Interviewer: The target is UPF0237 protein DEQ85_05000 from Bacillota, with this sequence: MKAIVTIVGKDQVGIIANVCSQLAACNINILEISQKIMDGFFTMMLVTDLSGCKQPLDEVSELLKTCAEGKTLSIRIQREDMFDAMYKL

The starting nanobody, numbered sequentially along its chain, is: QVQLQESGGGLVQAGGSLRLSCAASGITLSKYSLAWYRQTPGKQRERIAIILRSGLALYVDSVKGRFTISRDDAKNTMYLQMNSLIPEDTAVYYCNLSGYSSDDTEHFWGRGTQVTVSS

This is the structural model for those sequences.
């Protein structure tokens, strides 16, 4: 199962490293990374593989959101099949 | 009414150990991720340990290998075992429950307990 991690906000030192460390702790592999910077804001998308992850997605989401506490950042994780379901509605 | 009460803090010599407890009332711990934070004067509160509902425990590098977070959902209590304490561990320690709804993160905080490590 694949999931998309989306990070939007102002560029801050260590945010990418922190997010990647949390994903690694949940045994989540990063397959692709893409990033765009627009007018001082950045958007980063990580395509991830959850096949080795034993935590439910809501726990992973909770953990990732702690990386954004007190920062000008938004972090989301959504299953790839949730995107397909929304598109087909 | 939700209440979280920390206990087990105090003064200890460097190299010593303490066990902090956080007892909850008015809320069921099993539904939440549980964490310990600490704060020194003039600095932001820092999460040092978290234990997820699945039982996965994660630590910041400064305490990894020395501190152990645990939960006893049957007793509605969580713990922090602190070993090999150093003066830099001196802080007010807070227990925290967190839960996420679709739109928001909900936090419940204890009142804090002082831990002082003397050299």
């Amino acid at each position: 199962m694949k999931a998309i991690v989306t990070i939007v906000g102002k560029d801050q030192v260590g945010i990418i490293a922190n997010v990647c460390s949390q994903l690694a702790a949940c045994n989540i592999n990063i397959l692709e990374i893409s990033q765009k910077i627009m007018d001082g804001f950045f958007t980063m998308m990580l395509v991830t593989d959850l096949s080795g992850c034993k935590q439910p997605l809501d726990e992973v989401s909770e953990l990732l959101k702690t990386c954004a506490e007190g920062k000008t950042l938004s972090i989301r994780i959504q299953r790839e099949d949730m995107f397909d379901a929304m598109y087909k509605l | 009414q939700v209440q979280l009460q920390e206990s087990g803090g105090g003064l200890v010599q460097a190299g010593g150990s303490l066990r902090l407890s956080c007892a909850a009332s008015g809320i069921t711990l099993s539904k939440y991720s549980l964490a310990w934070y600490r704060q020194t004067p003039g600095k932001q509160r820092e999460r040092i340990a978290i234990i997820l509902r699945s039982g996965l425990a994660l630590y910041v590098d400064s305490v990894k290998g020395r501190f152990t977070i645990s939960r006893d959902d049957a007793k509605n209590t969580m713990y922090l075992q602190m070993n090999s304490l150093i003066p830099e561990d001196t802080a007010v320690y807070y227990c925290n429950l967190s839960g996420y709804s679709s739109d928001d993160t909900e936090h419940f905080w204890g009142r804090g307990t002082q831990v002082t490590v003397s050299s």

Designer: Every structure and effect we discuss is a computed prediction, plausible but untested by experiment.

Interviewer: The first mutant combines R53M in the binder's CDR2 with Y100H and S101R in CDR3. What happens?

Designer: Predicted affinity decreases. Neither this mutant nor the starting design has a reliable placement on the target, so contacts cannot explain why. The starting design remains the parent.

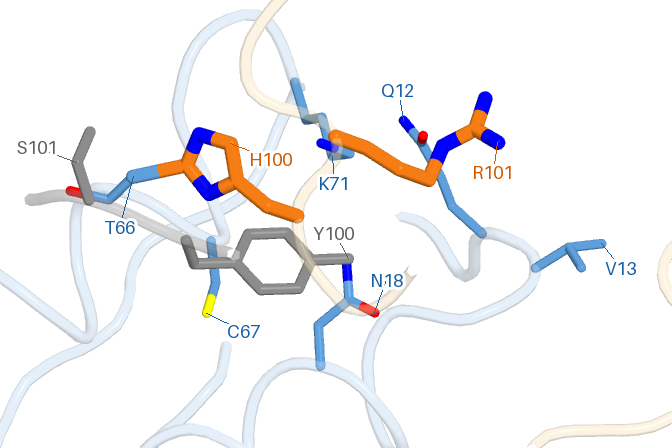
Y100H and S101R near target T66, C67 and K71, with the old binder overlaid on the new pose; old side chains are gray, new ones orange and target residues blue. These views use one predicted model apiece and draw its polar contacts as dashes; only those that persist from model to model count as bonds in the text.

Interviewer: What about L56V alone, in CDR2?

Designer: It is predicted to bind worse and is dropped. Valine is shorter than leucine, but with both placements uncertain, I cannot point to a lost contact.

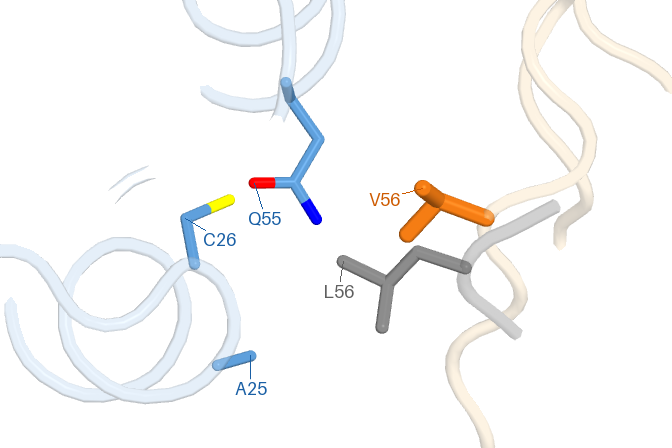
L56V with target A25, C26 and Q55.

Interviewer: And L52A, S54T, L56E and L58F together?

Designer: They are predicted to diminish binding, so the parent stays. CDR2 trades three leucines for small, acidic and aromatic side chains, and still no clear interface emerges.

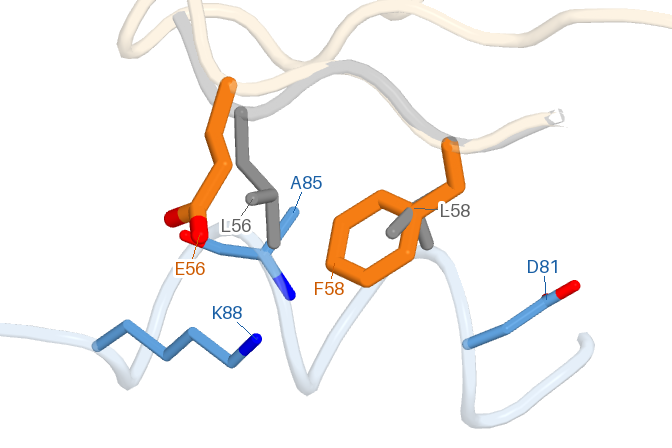
L58F and L56E near target D81, A85 and K88, with the old binder overlaid on the new pose.

Interviewer: What does S101R do by itself?

Designer: Predicted affinity is essentially unchanged. The added positive charge leaves the placement unresolved, and the replacement is not kept.

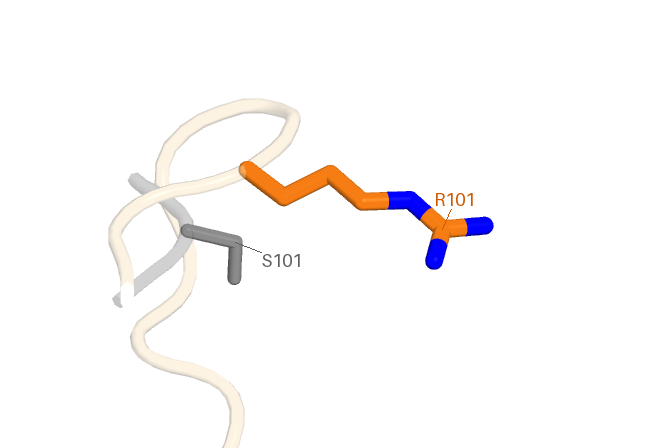
S101R, with no target residue close enough to draw.

Interviewer: Suppose T28S, in CDR1, joins Y100H and S101R.

Designer: That is predicted to bind about as well as the parent, which stays. There are still no dependable contacts to interpret.

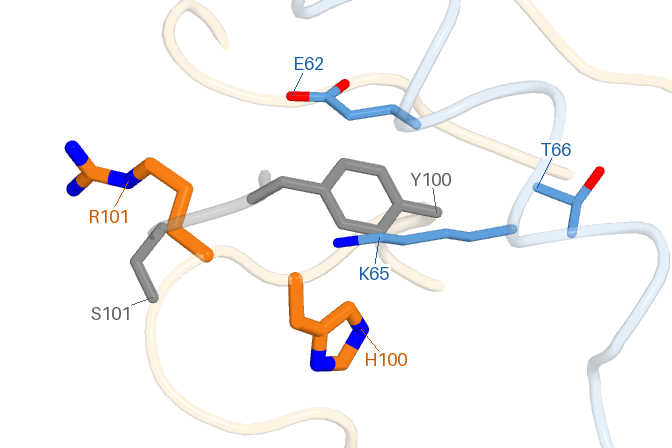
Y100H and S101R with target E62, K65 and T66.

Interviewer: How do L58I, S98V and Y100H fare?

Designer: Predicted affinity increases, and this mutant becomes the parent. The binder now has a credible placement. Its I58 rests against target A25 and L63, a nonpolar patch suited to isoleucine. In CDR3, V98 only grazes target E62 and T66, and H100 has no lasting contact. Y100H has appeared before without a gain, so I suspect the other replacements matter, but none is isolated.

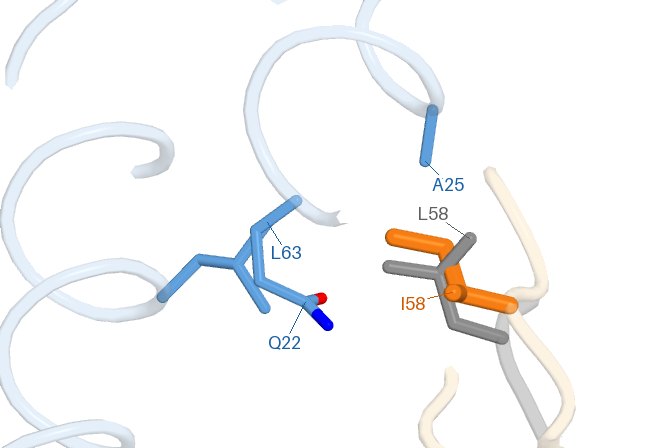
L58I with target Q22, A25 and L63.

Interviewer: What if I58L, V98S and H100Y undo those changes, with R53K added?

Designer: The mutant is predicted to bind worse, and the placement becomes uncertain again. In the parent, which stays, binder R53 forms salt bridges with target D58, E59 and E62, plus a backbone hydrogen bond to E59. Lysine retains the charge, though, and the reversions alone could explain the decline.

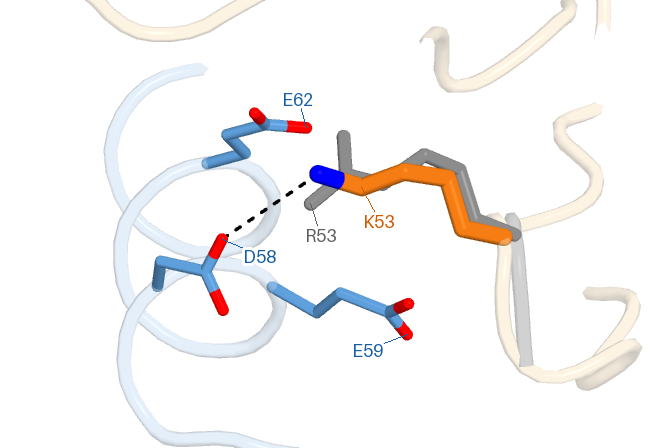
R53K with target D58, E59 and E62.

Interviewer: What comes of L52N, S54H, L56N and V98P?

Designer: Predicted affinity decreases sharply, with no trustworthy placement, and the mutant is discarded. In the parent, binder S54 hydrogen-bonds to target E59, L56 lies against target C26, and L52 brushes target Q55 and E59. Histidine may be too bulky for the serine's spot, asparagines remove nonpolar surface, and proline could distort the base of CDR3. Any of these might contribute.

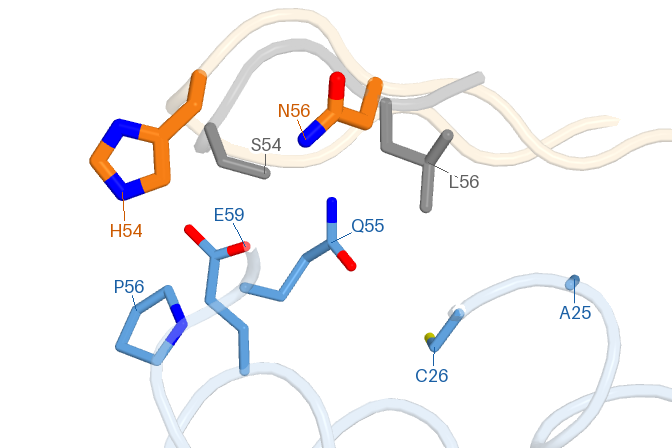
S54H and L56N near target C26, Q55 and E59, with the mutant overlaid on the parent's pose.

Interviewer: And the single replacement T105Y, in CDR3?

Designer: It is predicted to boost binding and is carried forward. The threonine has no stable contact, whereas the longer tyrosine hydrogen-bonds to target E69. That extra reach seems to help, even though binder R53 loses its salt bridge to target E59.

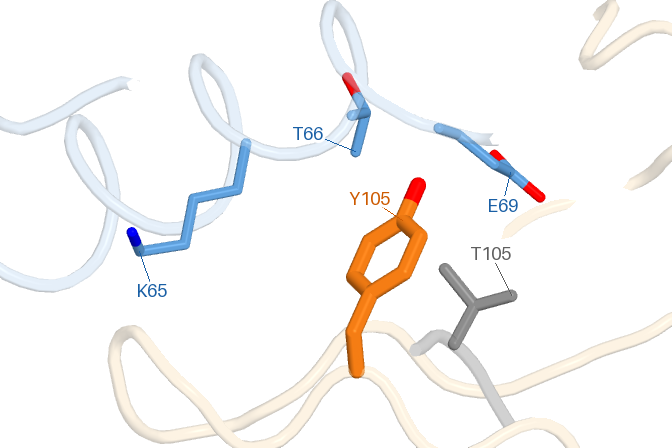
T105Y with target K65, T66 and E69.

Interviewer: How about I50T, L56G, H100F and D103S?

Designer: This mutant is predicted to bind far worse and has no convincing placement, so the parent stands. There, binder I50 sits against target L63 and L56 against target Q55, while H100 and D103 lightly touch target E62 and K65, respectively. Stripping nonpolar bulk from CDR2 is a plausible cause, although the CDR3 replacements also remove polar and charged groups.

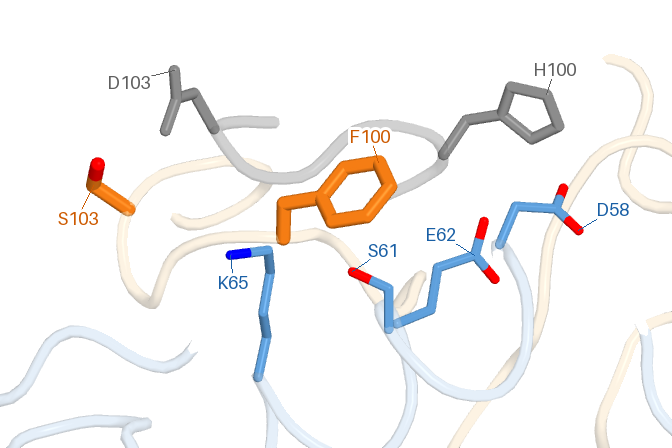
H100F and D103S near target D58, E62 and K65, with the mutant overlaid on the parent's pose.

Interviewer: What happens with S33M in CDR1, plus G99L, S101R and H107A in CDR3?

Designer: Predicted affinity increases greatly, giving a new parent. Binder S33 hydrogen-bonds to target E62, while methionine instead lies along both E62 and L63. Binder L99 and R101 only skim E62, and A107 gives up the histidine's faint contact with target E69.

Meanwhile, the unchanged binder H100 gains a backbone hydrogen bond to target E62 and settles against K65 and T66, though binder Y105 loses its hydrogen bond to E69. The gain may come from a closer fit along this helix, with the credit undivided among the replacements.

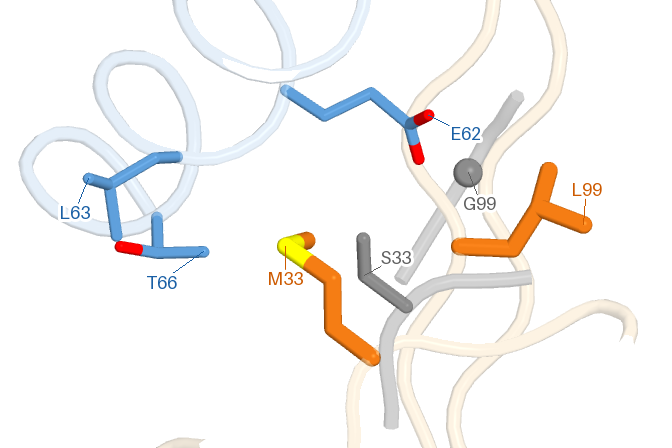
S33M and G99L with target E62, L63 and T66.

Interviewer: Then what of M33Q, L52M and Y105N?

Designer: They are predicted to diminish binding severely and are not kept. Binder Q33 retains the methionine's contacts and adds a hydrogen bond to the backbone of target E62. M52 keeps target E59 and L63 and adds Q55, and framework R47 gains a salt bridge to target E69. But N105 loses the tyrosine's contact with E69, and binder H100 loses its hydrogen bonds to E62 and E69 and its contact with T66. The new contacts apparently cannot make up for a loosened CDR3.

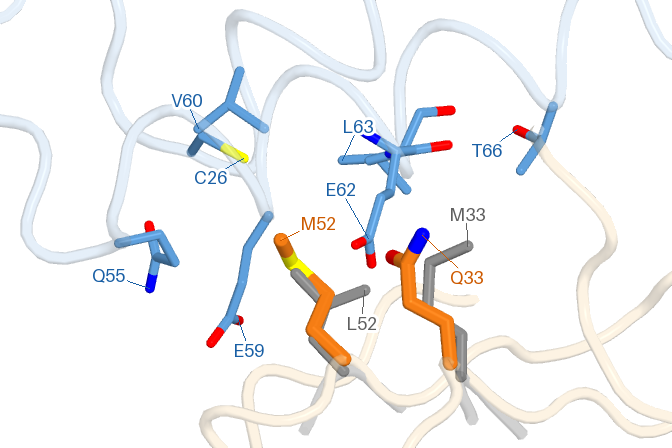
L52M and M33Q with target Q55, E59, E62 and L63.

Interviewer: What does R53M do on its own?

Designer: Predicted affinity hardly moves, so the parent keeps arginine. Methionine gives up the salt bridge to target E62, but still leans on E59 and makes a backbone hydrogen bond to it. This suggests that a long side chain can serve here without a positive charge.

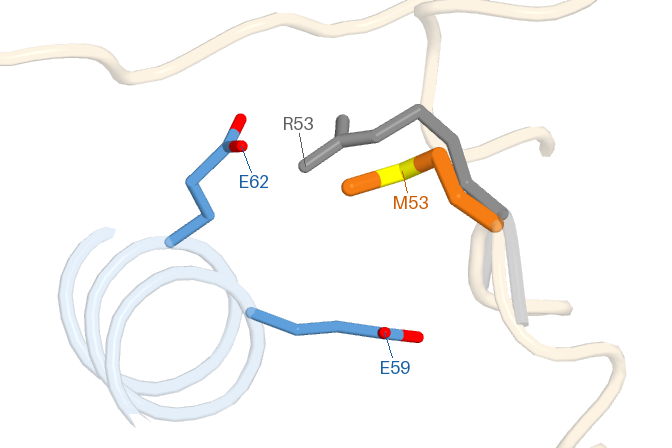
R53M with target E59 and E62.

Interviewer: And L29I, L99S and D104Y?

Designer: The mutant is predicted to bind better and takes over as parent. Where binder L99 just grazes target E62, serine hydrogen-bonds to it, a natural pairing of hydroxyl and carboxylate. Binder positions 29 and 104 have no persistent target contact before or after. Serine is therefore the likeliest contributor, though the others could act indirectly.

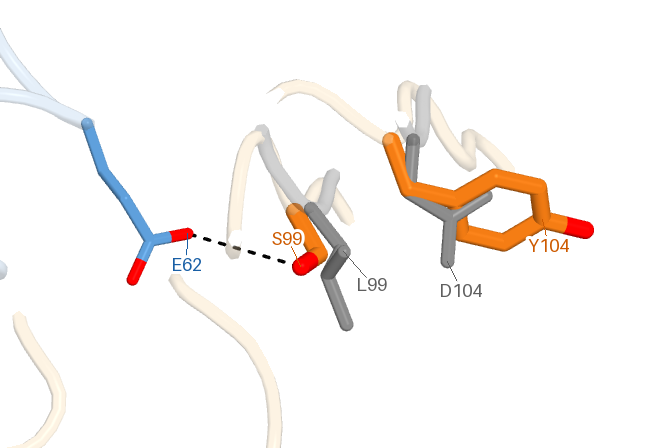
L99S and D104Y with target E62.

Interviewer: How do M33T, H100Y and Y105D compare?

Designer: Predicted affinity decreases steeply, and the parent stays. Binder T33 swaps the methionine's packing against target E62 for a hydrogen bond. Y100 keeps the histidine's contacts with target E62, K65 and T66, but loses both packing and hydrogen bonding to E69. D105 also leaves E69, whose negative charge may repel it. Binder Y37 picks up a hydrogen bond to E69, apparently too little compensation, and binder R53 loses its backbone bond to target E59.

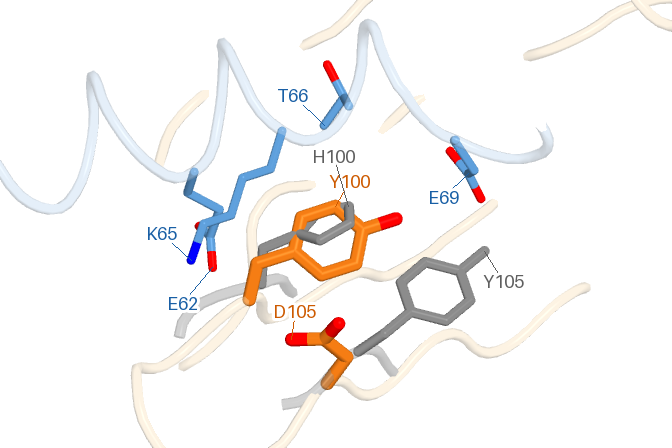
H100Y and Y105D with target E62, K65, T66 and E69.

Interviewer: What about L56A, S99T and R101L?

Designer: These are predicted to diminish binding substantially, so they are dropped. Binder L56 covers target C26 and Q55, while alanine scarcely reaches Q55. T99 loses the serine's hydrogen bond to target E62, and L101 loses the arginine's packing and backbone bond there. Binder H100 also lets go of K65 and its backbone bond to E62. Despite some new contacts elsewhere, both loops seem less well seated.

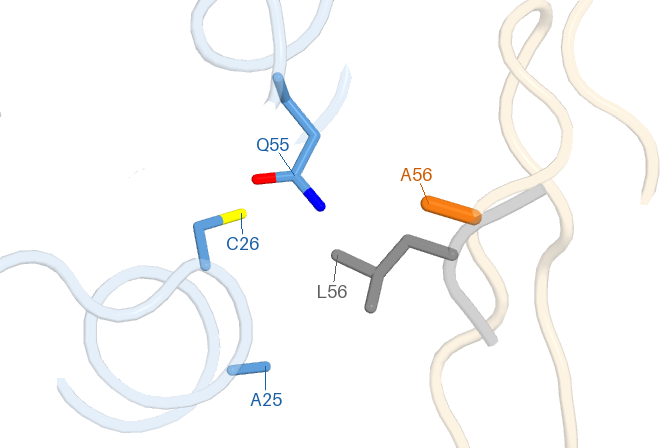
L56A with target A25, C26 and Q55.

Interviewer: And I58L with H100Y and Y105D?

Designer: That mutant is predicted to bind much worse and is set aside. Binder L58 keeps target A25 and L63 and adds Q22, but positions 100 and 105 again lose target E69. Two large declines share this CDR3 pair, which makes it the likely cause, though its members are not separated.

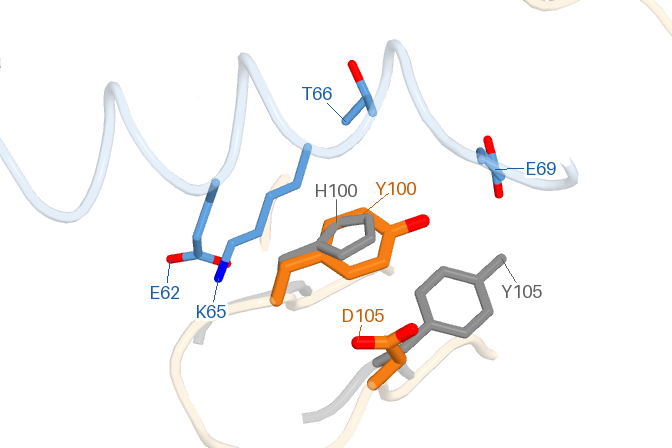
H100Y and Y105D with target E62, K65, T66 and E69.

Interviewer: Which design comes out best overall?

Designer: The parent formed by adding L29I, L99S and D104Y. It is predicted to bind far better than the start, with a confidently modelled interface. Relative to the start, it carries L29I, S33M, L58I, S98V, G99S, Y100H, S101R, D104Y, T105Y and H107A: QVQLQESGGGLVQAGGSLRLSCAASGITISKYMLAWYRQTPGKQRERIAIILRSGLAIYVDSVKGRFTISRDDAKNTMYLQMNSLIPEDTAVYYCNLVSHRSDYYEAFWGRGTQVTVSS

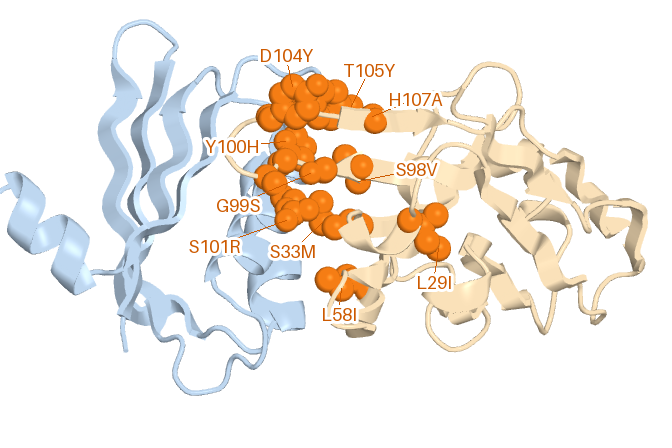
The whole final complex, with the target pale blue, the binder pale orange and side chains that differ from the start as orange spheres.

Interviewer: So what does this target want from a binder?

Designer: The predictions favor nonpolar CDR2 side chains beside polar contacts along the target's acidic helix. Binder I50, L52 and I58 gather around target L63, with I58 reaching A25 and L56 covering C26 and Q55. A small serine at binder position 54 hydrogen-bonds to target E59. Position 53 tolerates methionine as well as arginine, which pairs with target D58 and E62.

Target E62 is the hub, meeting the binder's flexible M33, the hydroxyl of S99 and backbone hydrogen bonds involving H100 and R101. Further along, binder D103 pairs with target K65, R47 hydrogen-bonds to T66, and H100 and the large aromatic Y105 hold E69.

The predictions argue against shrinking the nonpolar CDR2 residues or making them polar, against short polar or acidic side chains at 105, and against trading away the histidine's hold on E69. Most of that evidence comes from combined replacements, so it is firmer for these patterns than for any single residue.